# Substitutions in a Minibinder Against Calglandulin

Target sequence, calglandulin: MAQELSEEQIAEFKEAFLLFDKDGDGAISTKELGTVMRSLGQNPTEAELQEMIAKLDTDGNGTVDFPEFLNLIKRRIKHCDGEEEIRKAFQVFDRDGNGYVSAAELRHIMTKLGEKLTEEEVEEMIKEADVDGDGQVNYEEFLRIMSSK

Starting binder sequence: SPAMEAALQKDFDEAKAVVMFFDALGIRRNKRIQRIFMRLYPKLRRILERVGRRSPRLRPPVARTLRLLDRVMAEVKASQ

A model of the two together, with the target as the first chain:
Amino acid sequence: MAQELSEEQIAEFKEAFLLFDKDGDGAISTKELGTVMRSLGQNPTEAELQEMIAKLDTDGNGTVDFPEFLNLIKRRIKHCDGEEEIRKAFQVFDRDGNGYVSAAELRHIMTKLGEKLTEEEVEEMIKEADVDGDGQVNYEEFLRIMSSK
Amino acid sequence: SPAMEAALQKDFDEAKAVVMFFDALGIRRNKRIQRIFMRLYPKLRRILERVGRRSPRLRPPVARTLRLLDRVMAEVKASQ
């Protein structure tokens, strides 16, 4: 989540890239670019993806090497990484899309993961996340909590 | 299959969101939340490992999420 890419993050990007470099020649098909980006938590639109391909594949050879891929990802992640991750997490909890996470929604997700929390346990978790004391967690509180680390 | 991959993506998204939620809560200050996390930890780890085994595409983000999960566990242990 840092503004700079760590060695660990670069290794993660390389690992994702290598899954699609089946020939071991250091390049992947531009057809695979979207899939690789999605495995790294990115969600480019089709228009964005085509723009990236057009900029990268000036020779028309249909491939992208790792240095080209890394530069593309660096620019994109620098701009959107932290907020996109937090937005996705909020959307998982806020299934109704009403801008709030309730005790019922939190309990529902935990039950799907195989843990039945008591009402008291769920309310303790909500209380810990609810800085305004209104009994619910809205997007702004969620963003602030996730960003404090 | 597309249907299987979509199901794995959903399982991953849900597990990751829960890990991120606990990471944010500062759970070393609250023993009750620590106990809840301790109960969820093996279930979260199991789901994430299964997703990584079955979806090569999701394997890298699963590895990152597992590292975050284990970092939260280390914070809990350090507070004991």
């Amino acid at each position: 989540m840092a503004q700079e890419l760590s060695e660990e993050q670069i290794a993660e990007f390389k690992e994702a890239f290598l899954l699609f470099d089946k020939d071991g020649d250091g390049a992947i098909s531009t057809k695979e670019l979207g899939t690789v980006m999605r495995s790294l938590g990115q969600n480019p639109t089709e228009a964005e993806l085509q723009e990236m391909i057009a900029k990268l594949d000036t020779d028309g050879n249909g491939t992208v090497d790792f240095p080209e891929f890394l530069n593309l990802i660096k620019r994109r992640i620098k701009h959107c990484d932290g907020e996109e991750e937090i937005r996705k997490a909020f959307q998982v909890f806020d299934r109704d899309g009403n801008g709030y996470v309730s005790a019922a929604e939190l309990r529902h997700i935990m039950t799907k993961l195989g843990e039945k929390l008591t009402e008291e346990e769920v309310e303790e978790m909500i209380k810990e996340a609810d800085v305004d004391g209104d009994g619910q967690v809205n997007y702004e509180e969620f963003l602030r909590i996730m960003s404090s680390k | 299959s597309p249907a299987m991959e979509a199901a794995l993506q959903k399982d991953f998204d849900e597990a990751k969101a829960v890990v991120m939620f606990f990471d944010a809560l500062g759970i070393r200050r609250n023993k009750r939340i620590q106990r809840i996390f301790m109960r969820l930890y093996p279930k979260l780890r199991r789901i994430l490992e299964r997703v990584g085994r079955r979806s090569p595409r999701l394997r890298p983000p699963v590895a990152r999420t597992l590292r975050l999960l284990d970092r939260v566990m280390a914070e809990v242990k350090a507070s004991q």

The site on calglandulin is a hydrophobic surface that includes F93, L106, M110, M125, F142 and M146, bordered by charged residues such as K112, E115, E121, E128 and K149. The 80-residue binder has three helices. Helix 1 lays A17, V18, M20, F21, F22, A24 and L25 against the hydrophobic surface, helix 2 brings R32, R39 and K43 to the acidic border, and helix 3 makes peripheral contacts.

All structures and binding outcomes here come from computation, not from measurement. Each mutant is built on and compared with the reference, meaning the best design so far.

## D11->L and L40->S

Together, D11->L and L40->S are computed to be favorable. In helix 1, D11 has no stable partner, whereas leucine grazes target L113. In helix 2, L40 rests against target M110 and E115, which serine hardly reaches, and binder I36 also loses target L117. These contacts do not readily explain the gain, and neither substitution can be credited alone. Both enter the reference.

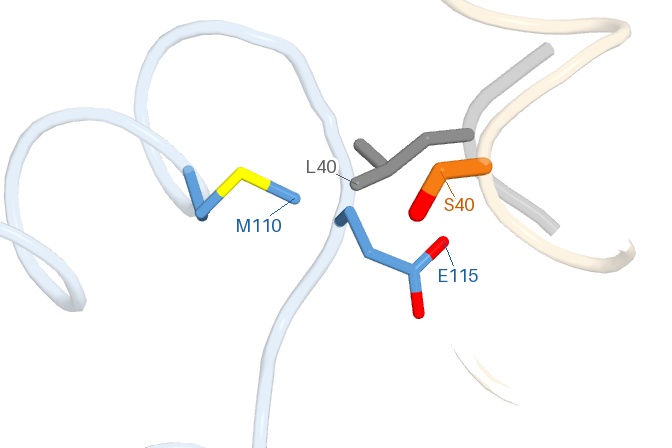
L40->S beside target M110 and E115, with the old side chain gray, the new one orange and target residues blue. The close-ups each come from a single predicted structure, whose polar contacts are dashed; the text follows the consensus of the predictions, so the two can differ.

## R39->Y

With R39->Y, predicted affinity decreases. This helix 2 arginine forms salt bridges with target E115 and E121, while tyrosine only brushes E115. Losing a positive charge at an acidic border probably outweighs the packing gained by binder N30 and I36. The reference keeps R39.

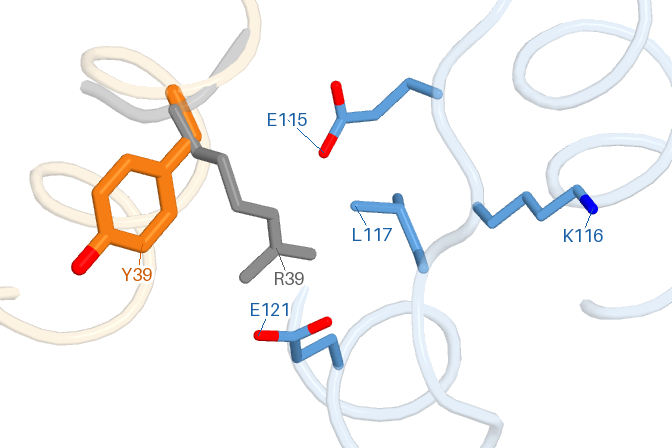
R39->Y with target E115, K116, L117 and E121.

## R39->N

The R39->N mutant is less likely to bind, by the model. Short, neutral asparagine gives up the same salt bridges and scarcely meets target E115. Since both an aromatic and a small polar replacement fall short, arginine's charge and reach appear to matter. R39 stays.

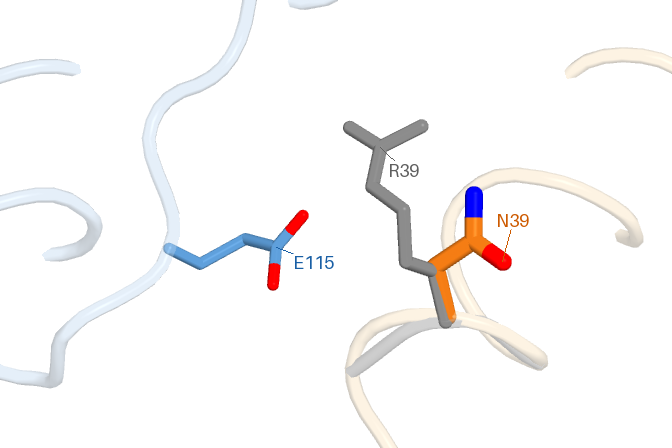
R39->N near target E115, with the old binder overlaid on the new pose.

## M20->L and N30->S

Combining M20->L with N30->S leaves predicted affinity about the same. In helix 1, M20 touches target I86, A89 and M146, and leucine retains only M146. In the following loop, serine loses the hydrogen bonds from N30 to target E124 and E128. Binder K16 gains packing against target E85, which may partly compensate. Neither substitution is kept.

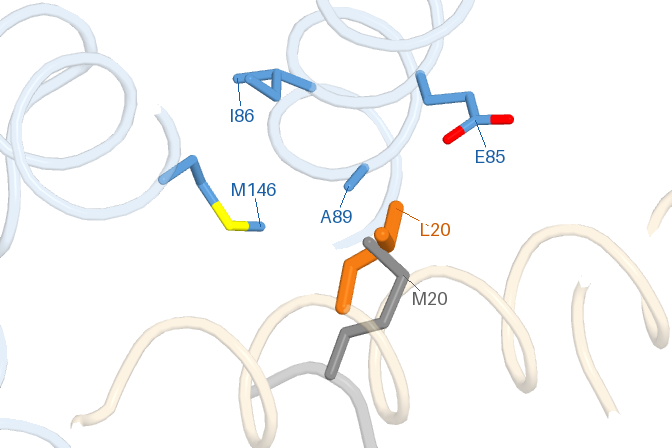
M20->L among target E85, I86, A89 and M146.

## G26->L and V62->A

When G26->L is paired with V62->A, predicted affinity increases. G26 in helix 1 lightly touches target E128, but leucine has no persistent target contact, nor does either residue at position 62 in helix 3. Elsewhere, binder R28 gains a salt bridge to target E128, and binder K43 settles against target E115.

Leucine favors a helix more than glycine does, so it may help position its neighbors, though the pair's effects cannot be separated. This mutant becomes the reference.

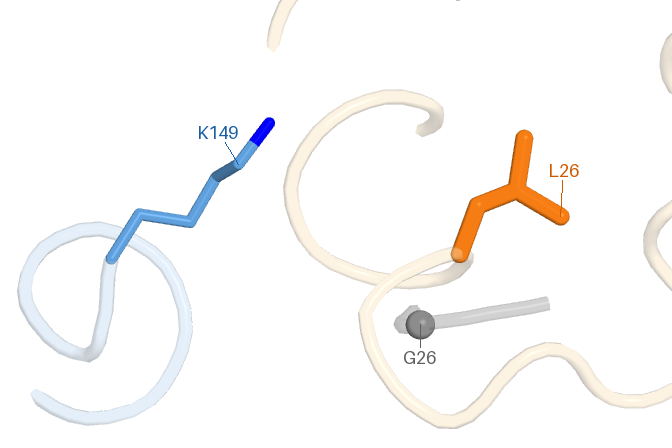
G26->L with target K149.

## T65->V

T65->V is computed to be roughly neutral. It swaps a hydroxyl for a methyl group in helix 3, and neither side chain steadily engages the target. The reference is unchanged.

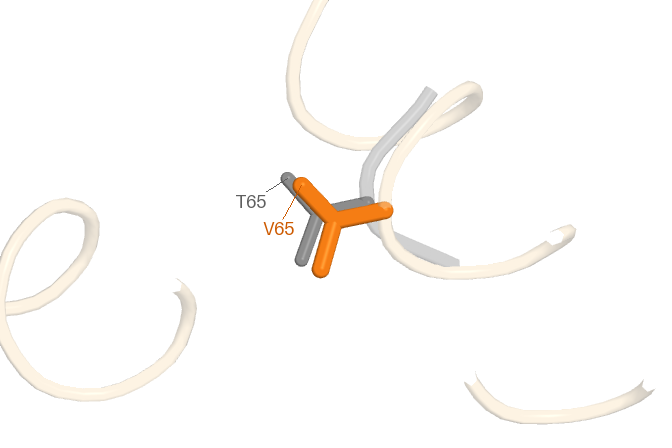
T65->V, with no target residue close enough to draw.

## E14->D and F21->L

The mutant carrying E14->D and F21->L in helix 1 is about as likely to bind as the reference, by the model. Aspartate keeps the contact with target I109 and the salt bridge to K112, loses V92 and adds a bridge to R95. Binder F21 reaches target F93, L106, M125, A129 and F142, whereas the smaller leucine meets F93 and M146. The new charge pair may offset the reduced packing, or leucine may simply suffice. Neither is adopted.

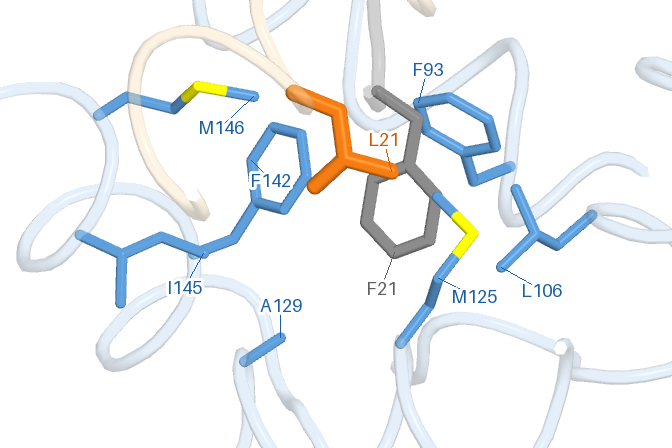
F21->L amid target F93, L106, M125, F142 and M146.

## A24->Y and S40->H

A24->Y with S40->H is computed to be strongly unfavorable. A24 in helix 1 fits against target I145 and M146; tyrosine extends to F142 and A129 as well, hydrogen bonding to the latter's backbone. Histidine, unlike serine, presses against target M110, E115 and L117 and hydrogen bonds to E115.

Meanwhile, binder E14 and R39 lose packing against target I109 and E115, respectively, and binder N30 loses its hydrogen bond to target E124. Bulky residues may win local contacts while disturbing the wider fit. Both are discarded.

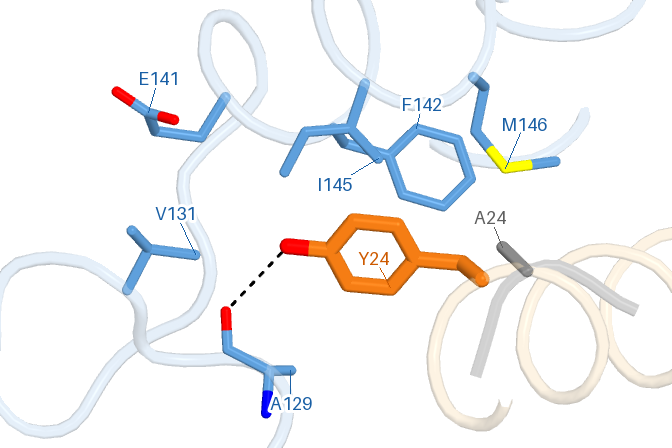
A24->Y with target A129, F142, I145 and M146.

## L25->R and E75->D

Introducing L25->R and E75->D decreases predicted affinity. L25 in helix 1 lies against target M125, E128 and A129, while arginine merely skims I145 and S148. In helix 3, the shorter aspartate loses the salt bridge from E75 to target K149. The bridge from binder R28 to target E128 also disappears. Lost hydrophobic packing and lost charge pairs could both contribute, and the reference stands.

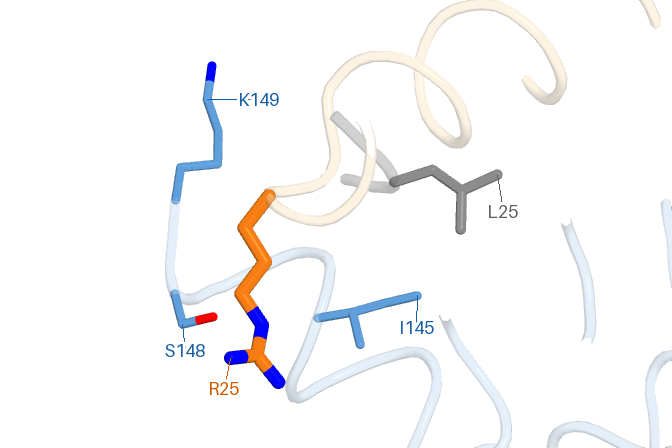
L25->R near target I145, S148 and K149, with the old binder overlaid on the new pose.

## S40->N

S40->N makes the design less likely to bind, by the model. Asparagine makes fuller contact than serine, meeting target M110, G114 and E115 and hydrogen bonding to the E115 backbone. However, binder R39 and K43 both lose their salt bridges to E115, suggesting that the new interactions displace more valuable ones. S40 remains.

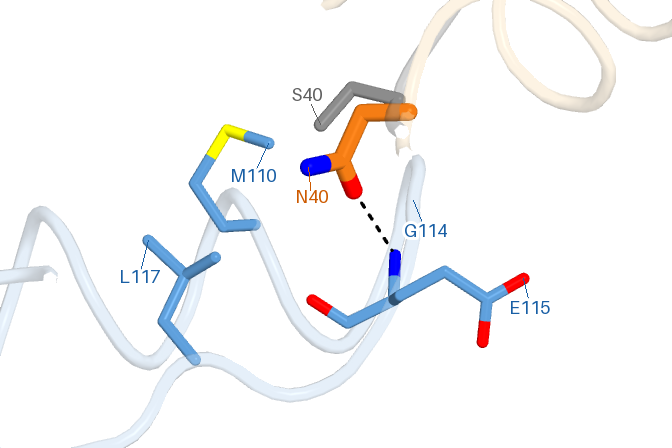
S40->N with target M110, G114, E115 and L117, with the old binder overlaid on the new pose.

## A17->Y and F21->P

With A17->Y and F21->P, predicted affinity decreases sharply. In the reference, A17 nestles against target A89, V92 and F93, and F21 occupies the hydrophobic center. The model cannot place the mutant reliably, so its contacts are unknown. Tyrosine could crowd the interface and proline could break helix 1. Neither is carried forward.

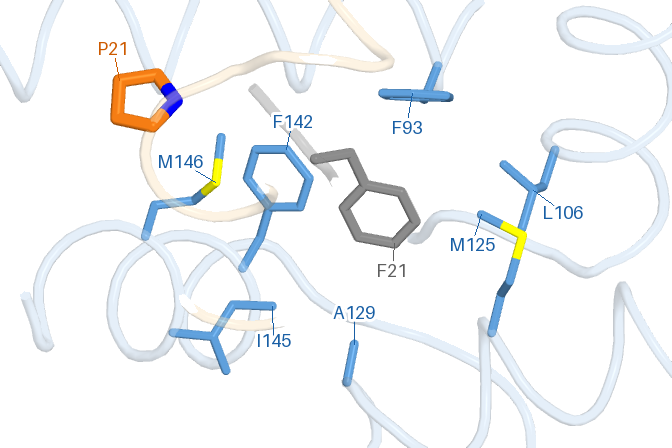
F21->P overlaid on the earlier design's pose, among target F93, L106, M125 and F142.

## E14->K and K16->M

E14->K plus K16->M produces little change in predicted affinity. Lysine at position 14 still touches target I109 but loses V92 and the salt bridge to K112, while methionine gives up the bridge from K16 to target E85. Binder K10 is no longer near target K112, which may relieve repulsion. These helix 1 salt bridges seem dispensable in this combination, but the reference stays as it is.

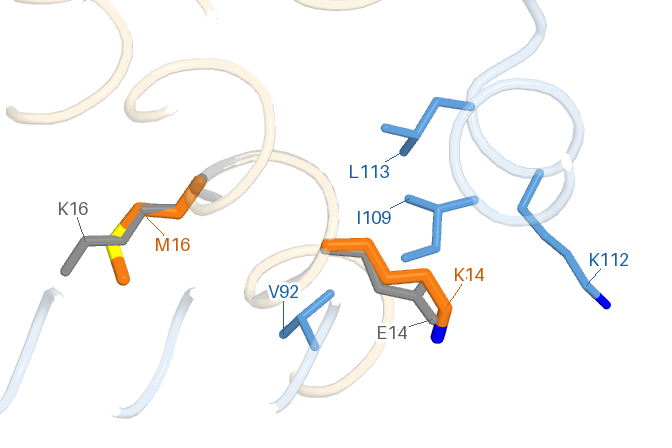
E14->K and K16->M with target V92, I109, K112 and L113, with the old binder overlaid on the new pose.

## I27->A

The I27->A mutant is more likely to bind, by the model. Near the end of helix 1, isoleucine leans on target K149, which alanine hardly touches, and the neighboring binder R28 gains packing against target E128. A small, helix-friendly residue may let this end sit better against the charged border. A27 joins the reference.

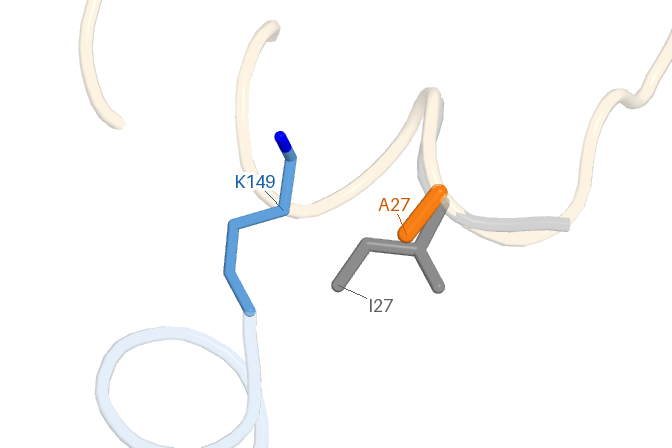
I27->A beside target K149, with the old binder overlaid on the new pose.

## E14->D

On its own, E14->D is computed to be about neutral. Aspartate loses packing against target K112 but preserves that salt bridge and the contact with target I109, so either acid appears adequate. E14 is retained.

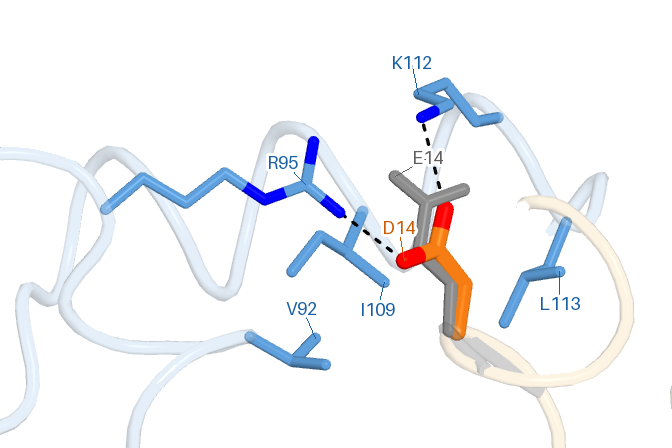
E14->D with target V92, R95, I109, K112 and L113.

## D13->E and I33->V

After D13->E and I33->V, predicted affinity is essentially unchanged. Either acid at position 13 in helix 1 only grazes target V92. In helix 2, valine keeps the contact I33 makes with target E128 but loses E124 and M125, a trimming that seems tolerated in this pair. Neither substitution is taken up.

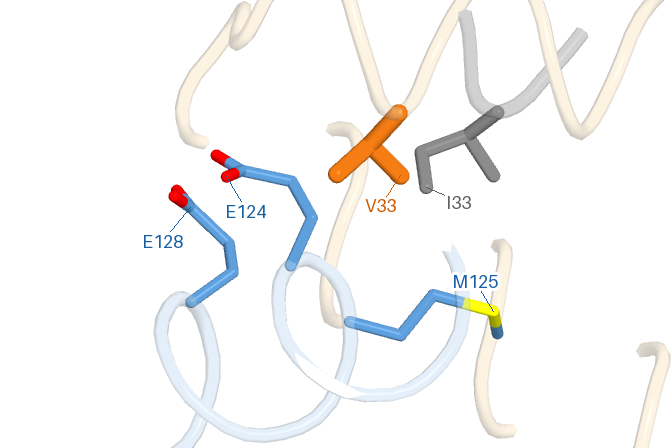
I33->V with target E124, M125 and E128.

## A24->G and S40->L

The combination of A24->G and S40->L is computed to be unfavorable. Glycine loses most of alanine's contact with target I145 and M146 and may loosen helix 1. The restored leucine rests against target E115, while binder K43 loses its packing there and binder F21 loses target A129. Either substitution could be responsible, and both are dropped.

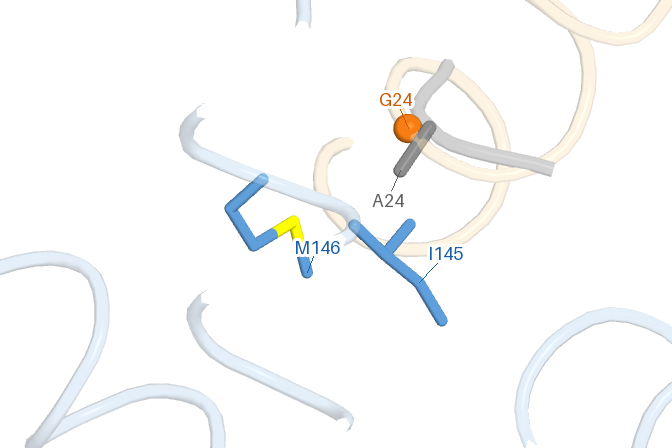
A24->G beside target I145 and M146.

## The resulting design

The best design carries D11->L, G26->L, I27->A, L40->S and V62->A. By the model, it is far more likely to bind than the starting design, and its interface is predicted with confidence.

Final binder sequence: SPAMEAALQKLFDEAKAVVMFFDALLARRNKRIQRIFMRSYPKLRRILERVGRRSPRLRPPAARTLRLLDRVMAEVKASQ

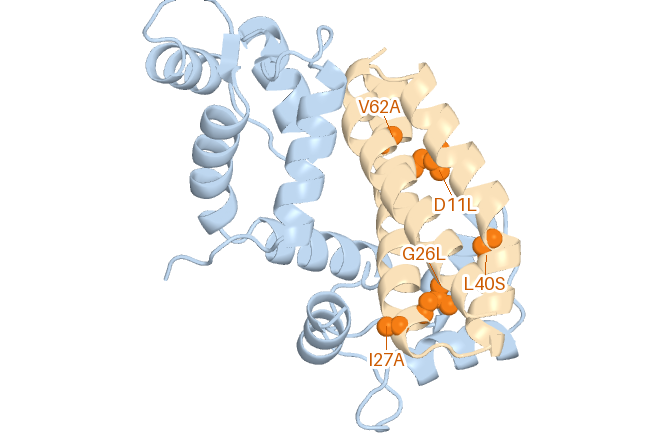
The whole final complex, with the target pale blue, the binder pale orange and side chains that differ from the start as orange spheres.

## What calglandulin wants from a binder

The predictions favor a hydrophobic face on an intact helix 1, formed by binder A17, V18, M20, F21, F22, A24 and L25. Alanine appears to suit positions 17 and 24, and leucine is tolerated at 20 and 21, although that evidence comes from paired substitutions.

Around this face, they favor positive side chains opposite the target's glutamates: R39 with E115 and E121, K43 with E115, and R28 with E128. Direct support is strongest for R39. Small residues are preferred at binder positions 27 and 40, while position 14 is permissive.

The predictions argue against neutralizing R39 or enlarging S40. Less certainly, they also disfavor tyrosine at 17 or 24, proline at 21, glycine at 24 and arginine at 25. Overall, they favor side chains that leave their neighbors' interactions intact, even when a larger residue would touch more of the target.